A phenylalanine on a strand, with a lysine right beside it, marked the site where this antibody Fv met its target, a bacterial cupin type-2 domain-containing protein (possibly just one domain of it). Nothing was measured in a lab: all structures were computed, and each effect was judged from the predicted interface.

Target sequence: MKTATEVVKLDHVISDLLPSCQTGSVEVQRDIPHHEHEPHTHPCDELLHVIRGSITFYIDGEPFTCFKGDRLSLKRNTPHSSKAGPNGCTYVIAVLKS

Starting Fv: VH: EVQLVESGGGLVQPGGSLRLSCAASGFDFDDSGMHWVRQAPGKGLEWVGWIYPEAGVTDYADSVKGRFTISADTSKNTAYLQMNSLRAEDTAVYYCARNVNGVLYWGQGTLVTVSS VL: DIQMTQSPSSLSASVGDRVTITCRASQDIFKTLAWYQQKPGKAPKLLIYSASRLESGVPSRFSGSGSGTDFTLTISSLQPEDFATYYCQQGFNRRLTFGQGTKVEIK

The predicted pose of the binder on its target:
Amino acid sequence: MKTATEVVKLDHVISDLLPSCQTGSVEVQRDIPHHEHEPHTHPCDELLHVIRGSITFYIDGEPFTCFKGDRLSLKRNTPHSSKAGPNGCTYVIAVLKS
Amino acid sequence: EVQLVESGGGLVQPGGSLRLSCAASGFDFDDSGMHWVRQAPGKGLEWVGWIYPEAGVTDYADSVKGRFTISADTSKNTAYLQMNSLRAEDTAVYYCARNVNGVLYWGQGTLVTVSS
Amino acid sequence: DIQMTQSPSSLSASVGDRVTITCRASQDIFKTLAWYQQKPGKAPKLLIYSASRLESGVPSRFSGSGSGTDFTLTISSLQPEDFATYYCQQGFNRRLTFGQGTKVEIK
């Protein structure tokens, strides 16, 4: 049963988001409503997974609005920006460092 | 207990319209992605579309875009699939399904037959 | 969209056999792969989620493995109730796609 309480098991998050043969890290990001991240790049590939709320990513000028359960793969050195939706957004970022 | 009950299937002529309903209970309908998936007789599973009920945001398979519309009534915990300009190849069992992190929990399905 | 290629399309096996079904994604989907079992006239039933995690109530003879683009469903010792059609499904994003299905039949 999934109601207002969702239990997230950390070992499952790590296993699902980080390939076992790859060095990396997992970050949890919380953006308040309408929060904007300025255009930037990252030197590593990233997998994003929205666990609460919504966020729109802008990649090469194209919007990708992600809701709870959506994932987005960002290749290294890809310029992107973002704007959290009206209820904010909590999302997990798996950073693949090799 | 989580339940998804589809209804509204039946026989319809080519070019006709039909609206399917998916009554949901036992989970936070507003905050759950809802999918429609169909299966033609003897064939595999084909994703039709999706809605996020709280925001009313939808997405559709190319095969149905422009002909099908997904909507939701959050006060009734019900998703809808409006099918217009129906074709013989739309004949299928239509399932609604709740999305939990990309994994589907399915209703029982409702049959739509498009035939002269 | 992400293409899912499932093989074989059908197979014949005996009770007690080890059965292996494979699924390949057209792009990296990490571990966002589910396996479903479907019997005639019934809705698909979830077996495996996140590539390798067993759904509650599913017998331990079912297992899944893989990540990235190549995935495998294994039934270690086939039982009479396992004759069904099996589908893989990527859940990387909301635009879900399915493998073509694998029908497992009695030899």

HC and LC denote the antibody's heavy and light chains, numbered sequentially along each rather than by an antibody scheme. Each candidate was built on the current lead and compared with it.

## Candidate 1: HC 52 and 57

HC p.Tyr52His and HC p.Val57Ala together came out ahead in the prediction. Both CDR-H2 positions rested against target Phe67 before and after, so smaller side chains sufficed to keep that contact. Elsewhere, HC Asp28 gained a backbone hydrogen bond to target Glu6. Neither edit could be credited alone, and both entered the current lead.

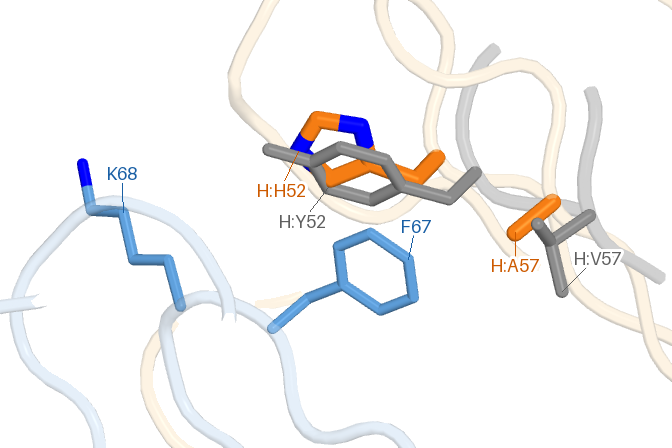
HC p.Tyr52His and HC p.Val57Ala are shown near target Phe67 and Lys68, with old side chains gray, new ones orange and target residues blue. In every panel, a dashed line is a polar contact in that particular model; a bond that most other predictions lack is treated as absent in the text.

## Candidate 2: LC 49 and 92

LC p.Tyr49Ala with LC p.Phe92Leu was predicted to strengthen binding. Framework Tyr49 had only grazed target His12, and alanine made no lasting contact. In CDR-L3, Phe92 had lain against target Leu47 and Arg71, while leucine kept to Leu47.

LC Lys31 now reached target Pro19 and LC Arg94 met target Phe64, although LC Arg53 lost a hydrogen bond to target Ser15. Removing bulk may have let neighboring residues settle closer. Both edits were carried forward.

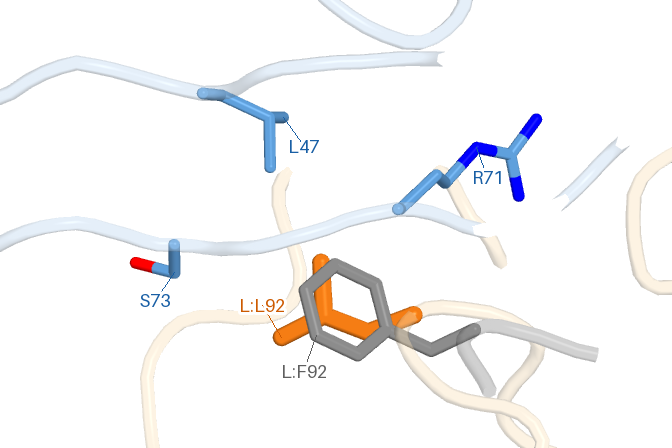
LC p.Phe92Leu is shown with target Leu47, Arg71 and Ser73.

## Candidate 3: HC 27 and LC 30

Combining HC p.Phe27Trp and LC p.Phe30Leu made the modelled interaction much weaker. Either ring at CDR-H1 position 27 merely brushed the target's N-terminal stretch. In CDR-L1, however, Phe30 had covered target Leu47 and Leu96, and leucine reached only Leu47. HC Asn101 also lost a backbone hydrogen bond to target Arg71. Poorer coverage of the hydrophobic patch was a plausible cause, though the edits were not separated. Neither was kept.

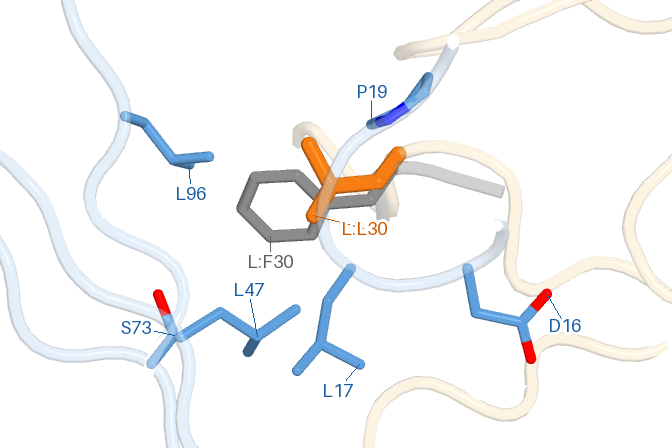
LC p.Phe30Leu is shown among target residues including Pro19, Leu47 and Leu96.

## Candidate 4: HC 31 and LC 53

HC p.Asp31Glu plus LC p.Arg53Glu ranked lower. In CDR-H1, Asp31 had nestled against target Lys68 in a salt bridge, which the longer glutamate failed to maintain despite its identical charge. In CDR-L2, Arg53 had touched and hydrogen-bonded to target His12, whereas glutamate only skimmed His12 and Ser15. The salt bridge from HC Arg98 to target Glu6 vanished too. Any of these losses could have mattered, and the current lead stood.

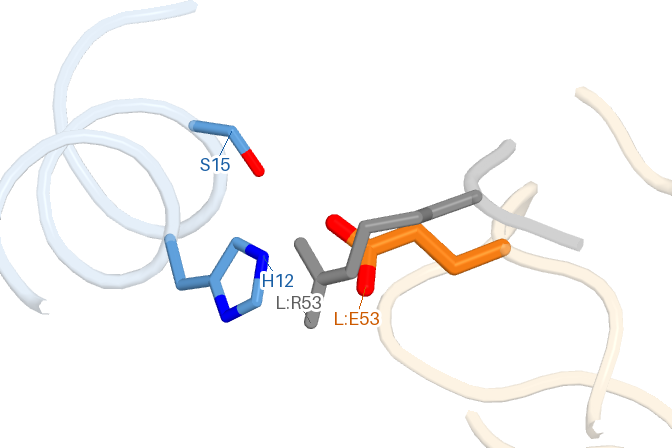
LC p.Arg53Glu is shown beside target His12 and Ser15.

## Candidate 5: HC 28 and 30

The CDR-H1 pair HC p.Asp28Gly and HC p.Asp30Phe came out behind in the prediction. Both aspartates had made little or no contact in the current lead. Gly28 formed a backbone hydrogen bond to target Thr3, and Phe30 leaned on target Lys2. Meanwhile, HC Asp31 stopped packing against target Lys68, and LC Arg53 lost its hydrogen bond to target His12. New contacts at the N-terminus apparently did not repay those losses, and the pair was dropped.

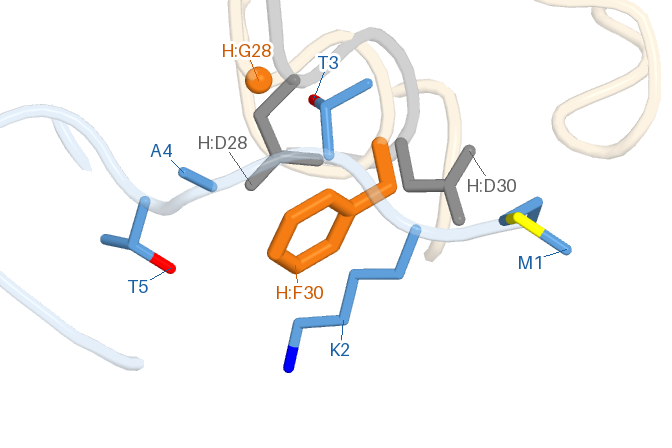
HC p.Asp28Gly and HC p.Asp30Phe are shown with target Met1 through Thr5.

## Candidate 6: HC 31 and LC 32

HC p.Asp31Trp together with LC p.Thr32Glu was predicted to be severely damaging. Asp31 had paired with target Lys68, and Thr32 of CDR-L1 had sat against target Arg71. Glutamate might seem a natural partner for that arginine, but the complex could no longer be placed reliably, so no new contacts could be read. Both edits were discarded.

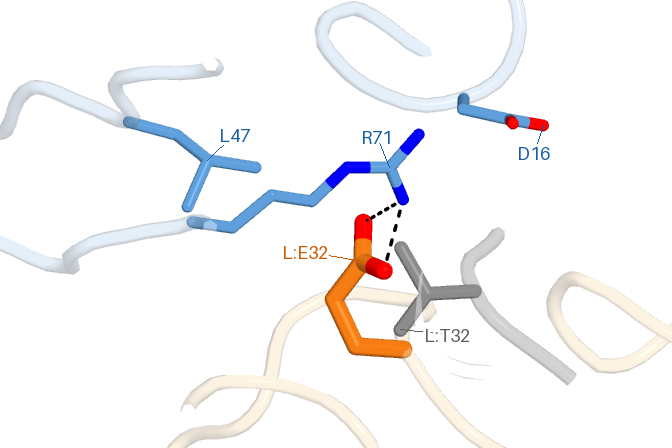
LC p.Thr32Glu is shown with target Asp16, Leu47 and Arg71.

## Candidate 7: HC 50 and 98

With HC p.Trp50Val and HC p.Arg98His, the design ranked far lower. Valine lost the hold that Trp50 of CDR-H2 had on target Phe67. Histidine, shorter and mostly neutral, lost the salt bridge from Arg98 of CDR-H3 to target Glu6.

The antibody shifted, parting HC Asn101 from target His49 and LC Thr32 from target Arg71. It gained a hydrogen bond from HC His52 to target Asp70 and a salt bridge from LC Arg53 to target Asp16, seemingly too little compensation. The current lead was unchanged.

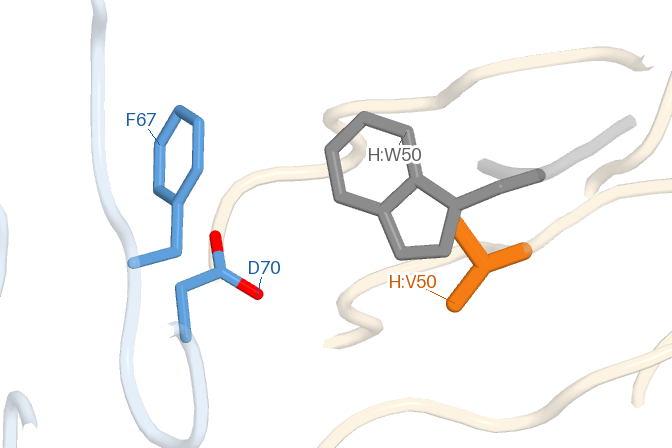
HC p.Trp50Val is shown near target Phe67 and Asp70.

## Candidate 8: LC 96

On its own, LC p.Leu96Tyr was predicted to be advantageous. Neither side chain at this CDR-L3 position made steady contact with the target. Elsewhere, LC Arg53 gained a salt bridge to target Asp16, while LC Leu92 left target Leu47. The effect was presumably indirect, perhaps through loop support or the pairing of the chains, but the contacts did not establish how. The edit joined the current lead.

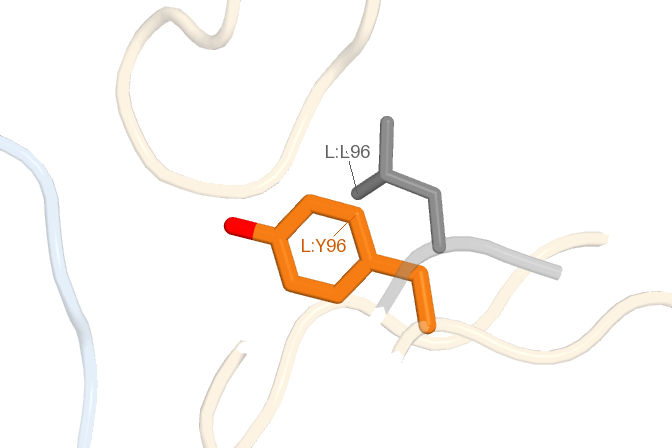
LC p.Leu96Tyr is shown with no target residue close enough to draw.

## Candidate 9: HC 31 and 57

HC p.Asp31Phe paired with HC p.Ala57Leu fell far behind in the prediction. Asp31 had packed against target Lys68, which the uncharged phenylalanine hardly reached. Leu57 touched target Phe67 just as alanine had. The visible loss thus lay at position 31, although crowding by leucine could not be excluded. Neither edit was retained.

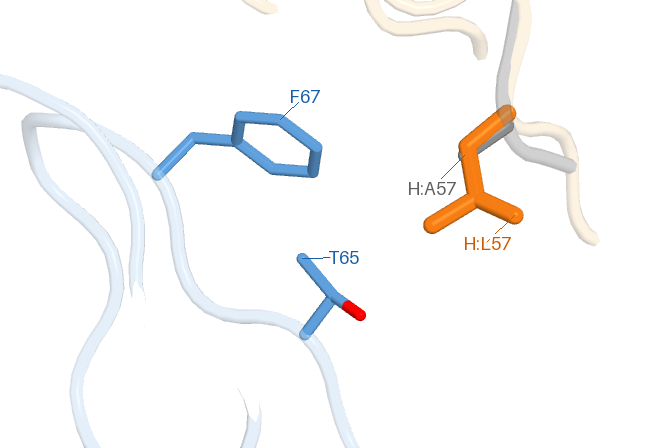
HC p.Ala57Leu is shown with target Thr65 and Phe67.

## Candidate 10: HC 31

HC p.Asp31Trp, this time alone, was predicted to weaken binding sharply, and was not kept. Aspartate had sat against target Lys68; with tryptophan, no dependable arrangement of the complex emerged. This edit could therefore have accounted for candidate 6, leaving the effect of LC p.Thr32Glu unknown. Since glutamate and phenylalanine also featured in lower-ranked candidates, the position probably needed a side chain both short and acidic.

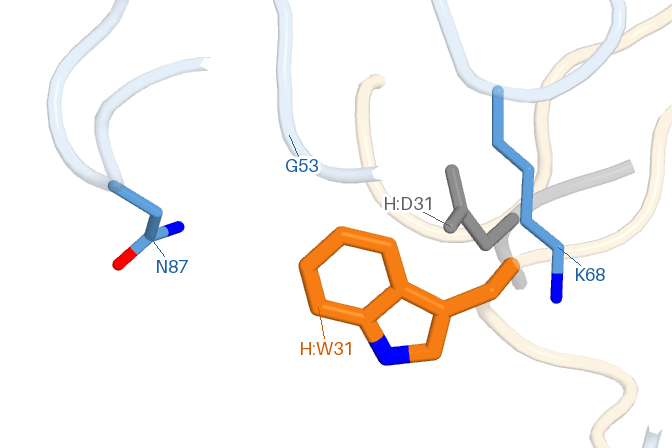
HC p.Asp31Trp is shown with target Gly53, Lys68 and Asn87.

## Candidate 11: LC 49 and 93

The modelled interaction got weaker with LC p.Ala49Tyr and LC p.Asn93Arg. The restored tyrosine again only grazed target His12. In CDR-L3, Asn93 had formed a backbone-to-backbone hydrogen bond with target Arg71 and bonded to the backbone of target Ser73. Arginine kept neither, and LC Arg94 slipped off target Phe64. A long, positive side chain may have been awkward near Arg71, but the tyrosine could also have contributed. Both were left out.

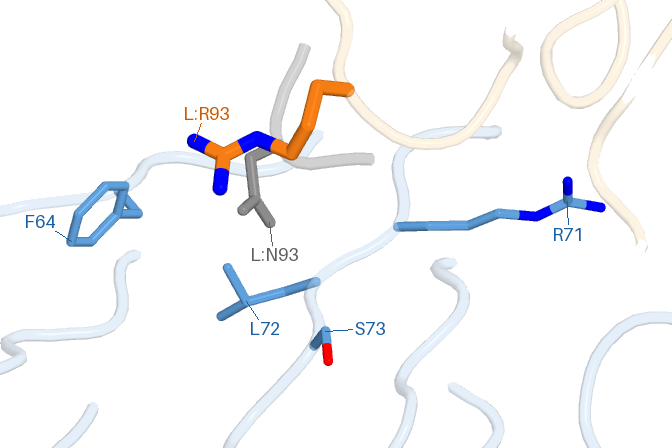
LC p.Asn93Arg is shown with target Phe64, Arg71, Leu72 and Ser73.

## Candidate 12: HC 52

HC p.His52Trp left the ranking about level. Histidine had rested on target Phe67, and the broader tryptophan extended to target Lys68 as well. The position evidently had room for different rings, but extra surface brought no predicted benefit. The current lead kept His52.

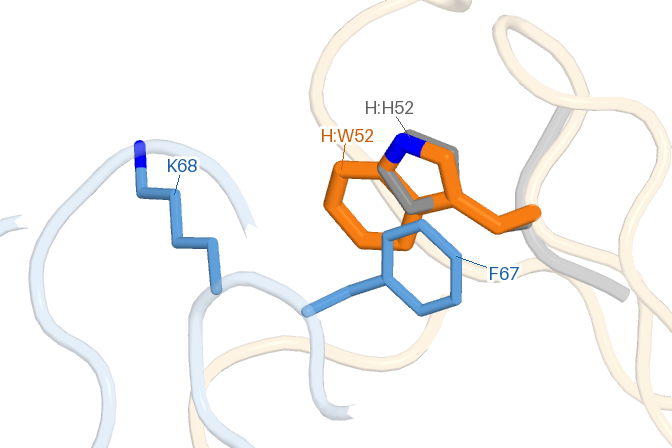
HC p.His52Trp is shown beside target Phe67 and Lys68.

## Candidate 13: LC 92

LC p.Leu92Tyr ranked much lower. In the current lead, leucine lay along target Arg71. Tyrosine met target Ser73 instead, and LC Arg94 lost touch with target Phe64. That Arg94 contact had first appeared when leucine replaced phenylalanine in candidate 2, suggesting that a ring here kept CDR-L3 from seating as well. Leucine stayed.

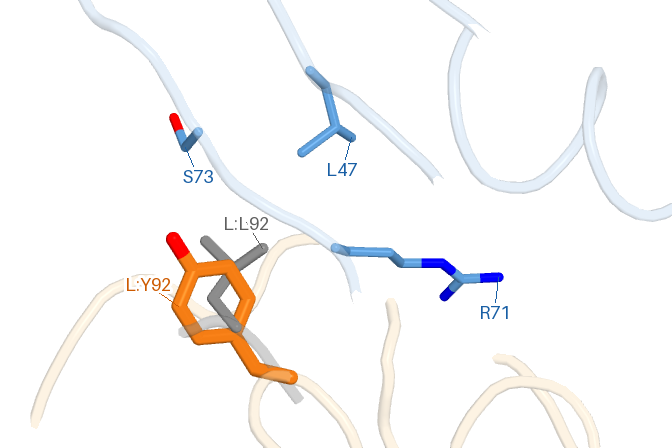
LC p.Leu92Tyr is shown with target Leu47, Arg71 and Ser73.

## Candidate 14: LC 53

For LC p.Arg53Trp, the prediction was weaker binding. Arginine's salt bridge to target Asp16 gave way to tryptophan lying against target His12. Along with the glutamate in candidate 4, this suggested that a long, positive side chain suited this helical edge of the site. Arg53 remained.

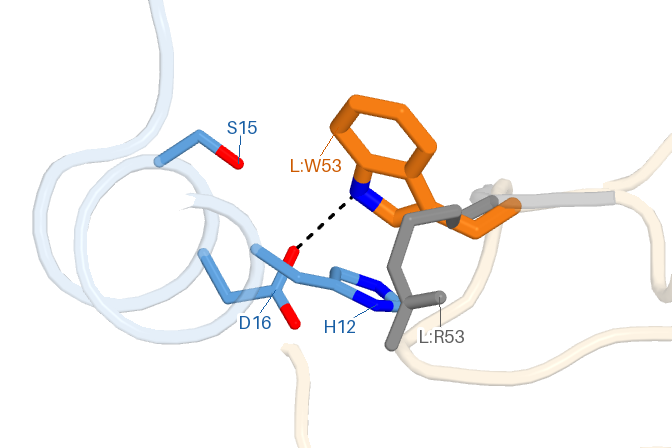
LC p.Arg53Trp is shown near target His12, Ser15 and Asp16.

## Candidate 15: LC 93

LC p.Asn93Ser was predicted to be tolerated, with essentially no change in rank. Serine lost the hydrogen bonds to the backbone of target Arg71 and Ser73, while LC Arg94 gained packing against target Asp70. Those bonds thus looked dispensable, and their loss alone was unlikely to explain candidate 11. The current lead kept Asn93.

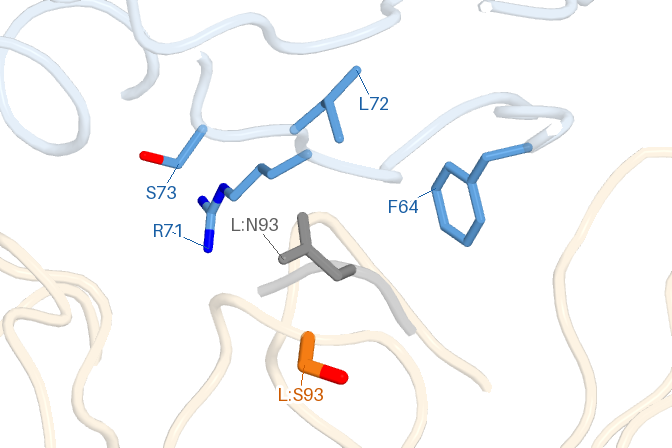
LC p.Asn93Ser is shown with target Phe64, Arg71, Leu72 and Ser73.

## The resulting design

Candidate 8 was the best overall, carrying HC p.Tyr52His, HC p.Val57Ala, LC p.Tyr49Ala, LC p.Phe92Leu and LC p.Leu96Tyr. It ranked far above the start, with a moderately confident predicted interface.

Final Fv: VH: EVQLVESGGGLVQPGGSLRLSCAASGFDFDDSGMHWVRQAPGKGLEWVGWIHPEAGATDYADSVKGRFTISADTSKNTAYLQMNSLRAEDTAVYYCARNVNGVLYWGQGTLVTVSS VL: DIQMTQSPSSLSASVGDRVTITCRASQDIFKTLAWYQQKPGKAPKLLIASASRLESGVPSRFSGSGSGTDFTLTISSLQPEDFATYYCQQGLNRRYTFGQGTKVEIK

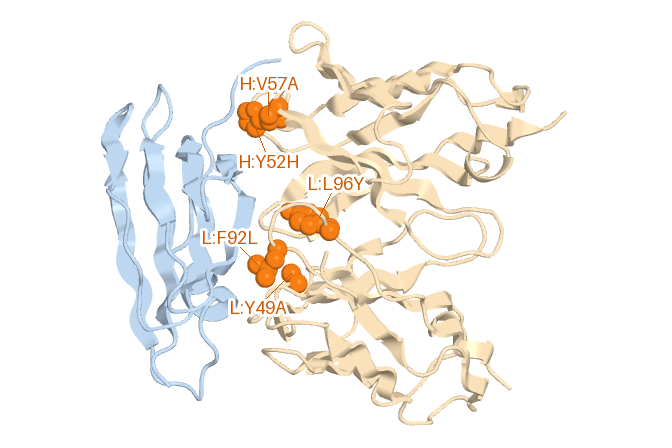
The whole final complex is shown with the target pale blue, the antibody pale orange and side chains differing from the start as orange spheres.

## What the predictions favored

Around target Phe67, the predictions favored tryptophan at HC 50, a ring at HC 52 and small residues at HC 55 and 57. Target Leu47 and Leu96 were best covered by phenylalanine at LC 30. Except for HC 52, these preferences rested on paired edits or unedited contacts.

Complementary charges ringed the site: a short aspartate at HC 31 near target Lys68, and arginines at LC 53, HC 98 and LC 94 facing target Asp16, Glu6 and Asp70. HC Asn101 added a hydrogen bond to target His49. In CDR-L3, the predictions preferred leucine at LC 92 against target Arg71, accepted asparagine or serine at LC 93, and rewarded tyrosine at LC 96 without direct contact.

The clearest things to avoid were tryptophan at HC 31, tyrosine at LC 92 and trading the charge at LC 53 for aromatic bulk. More generally, the predictions favored preserving established contacts over reaching for new ones with larger side chains.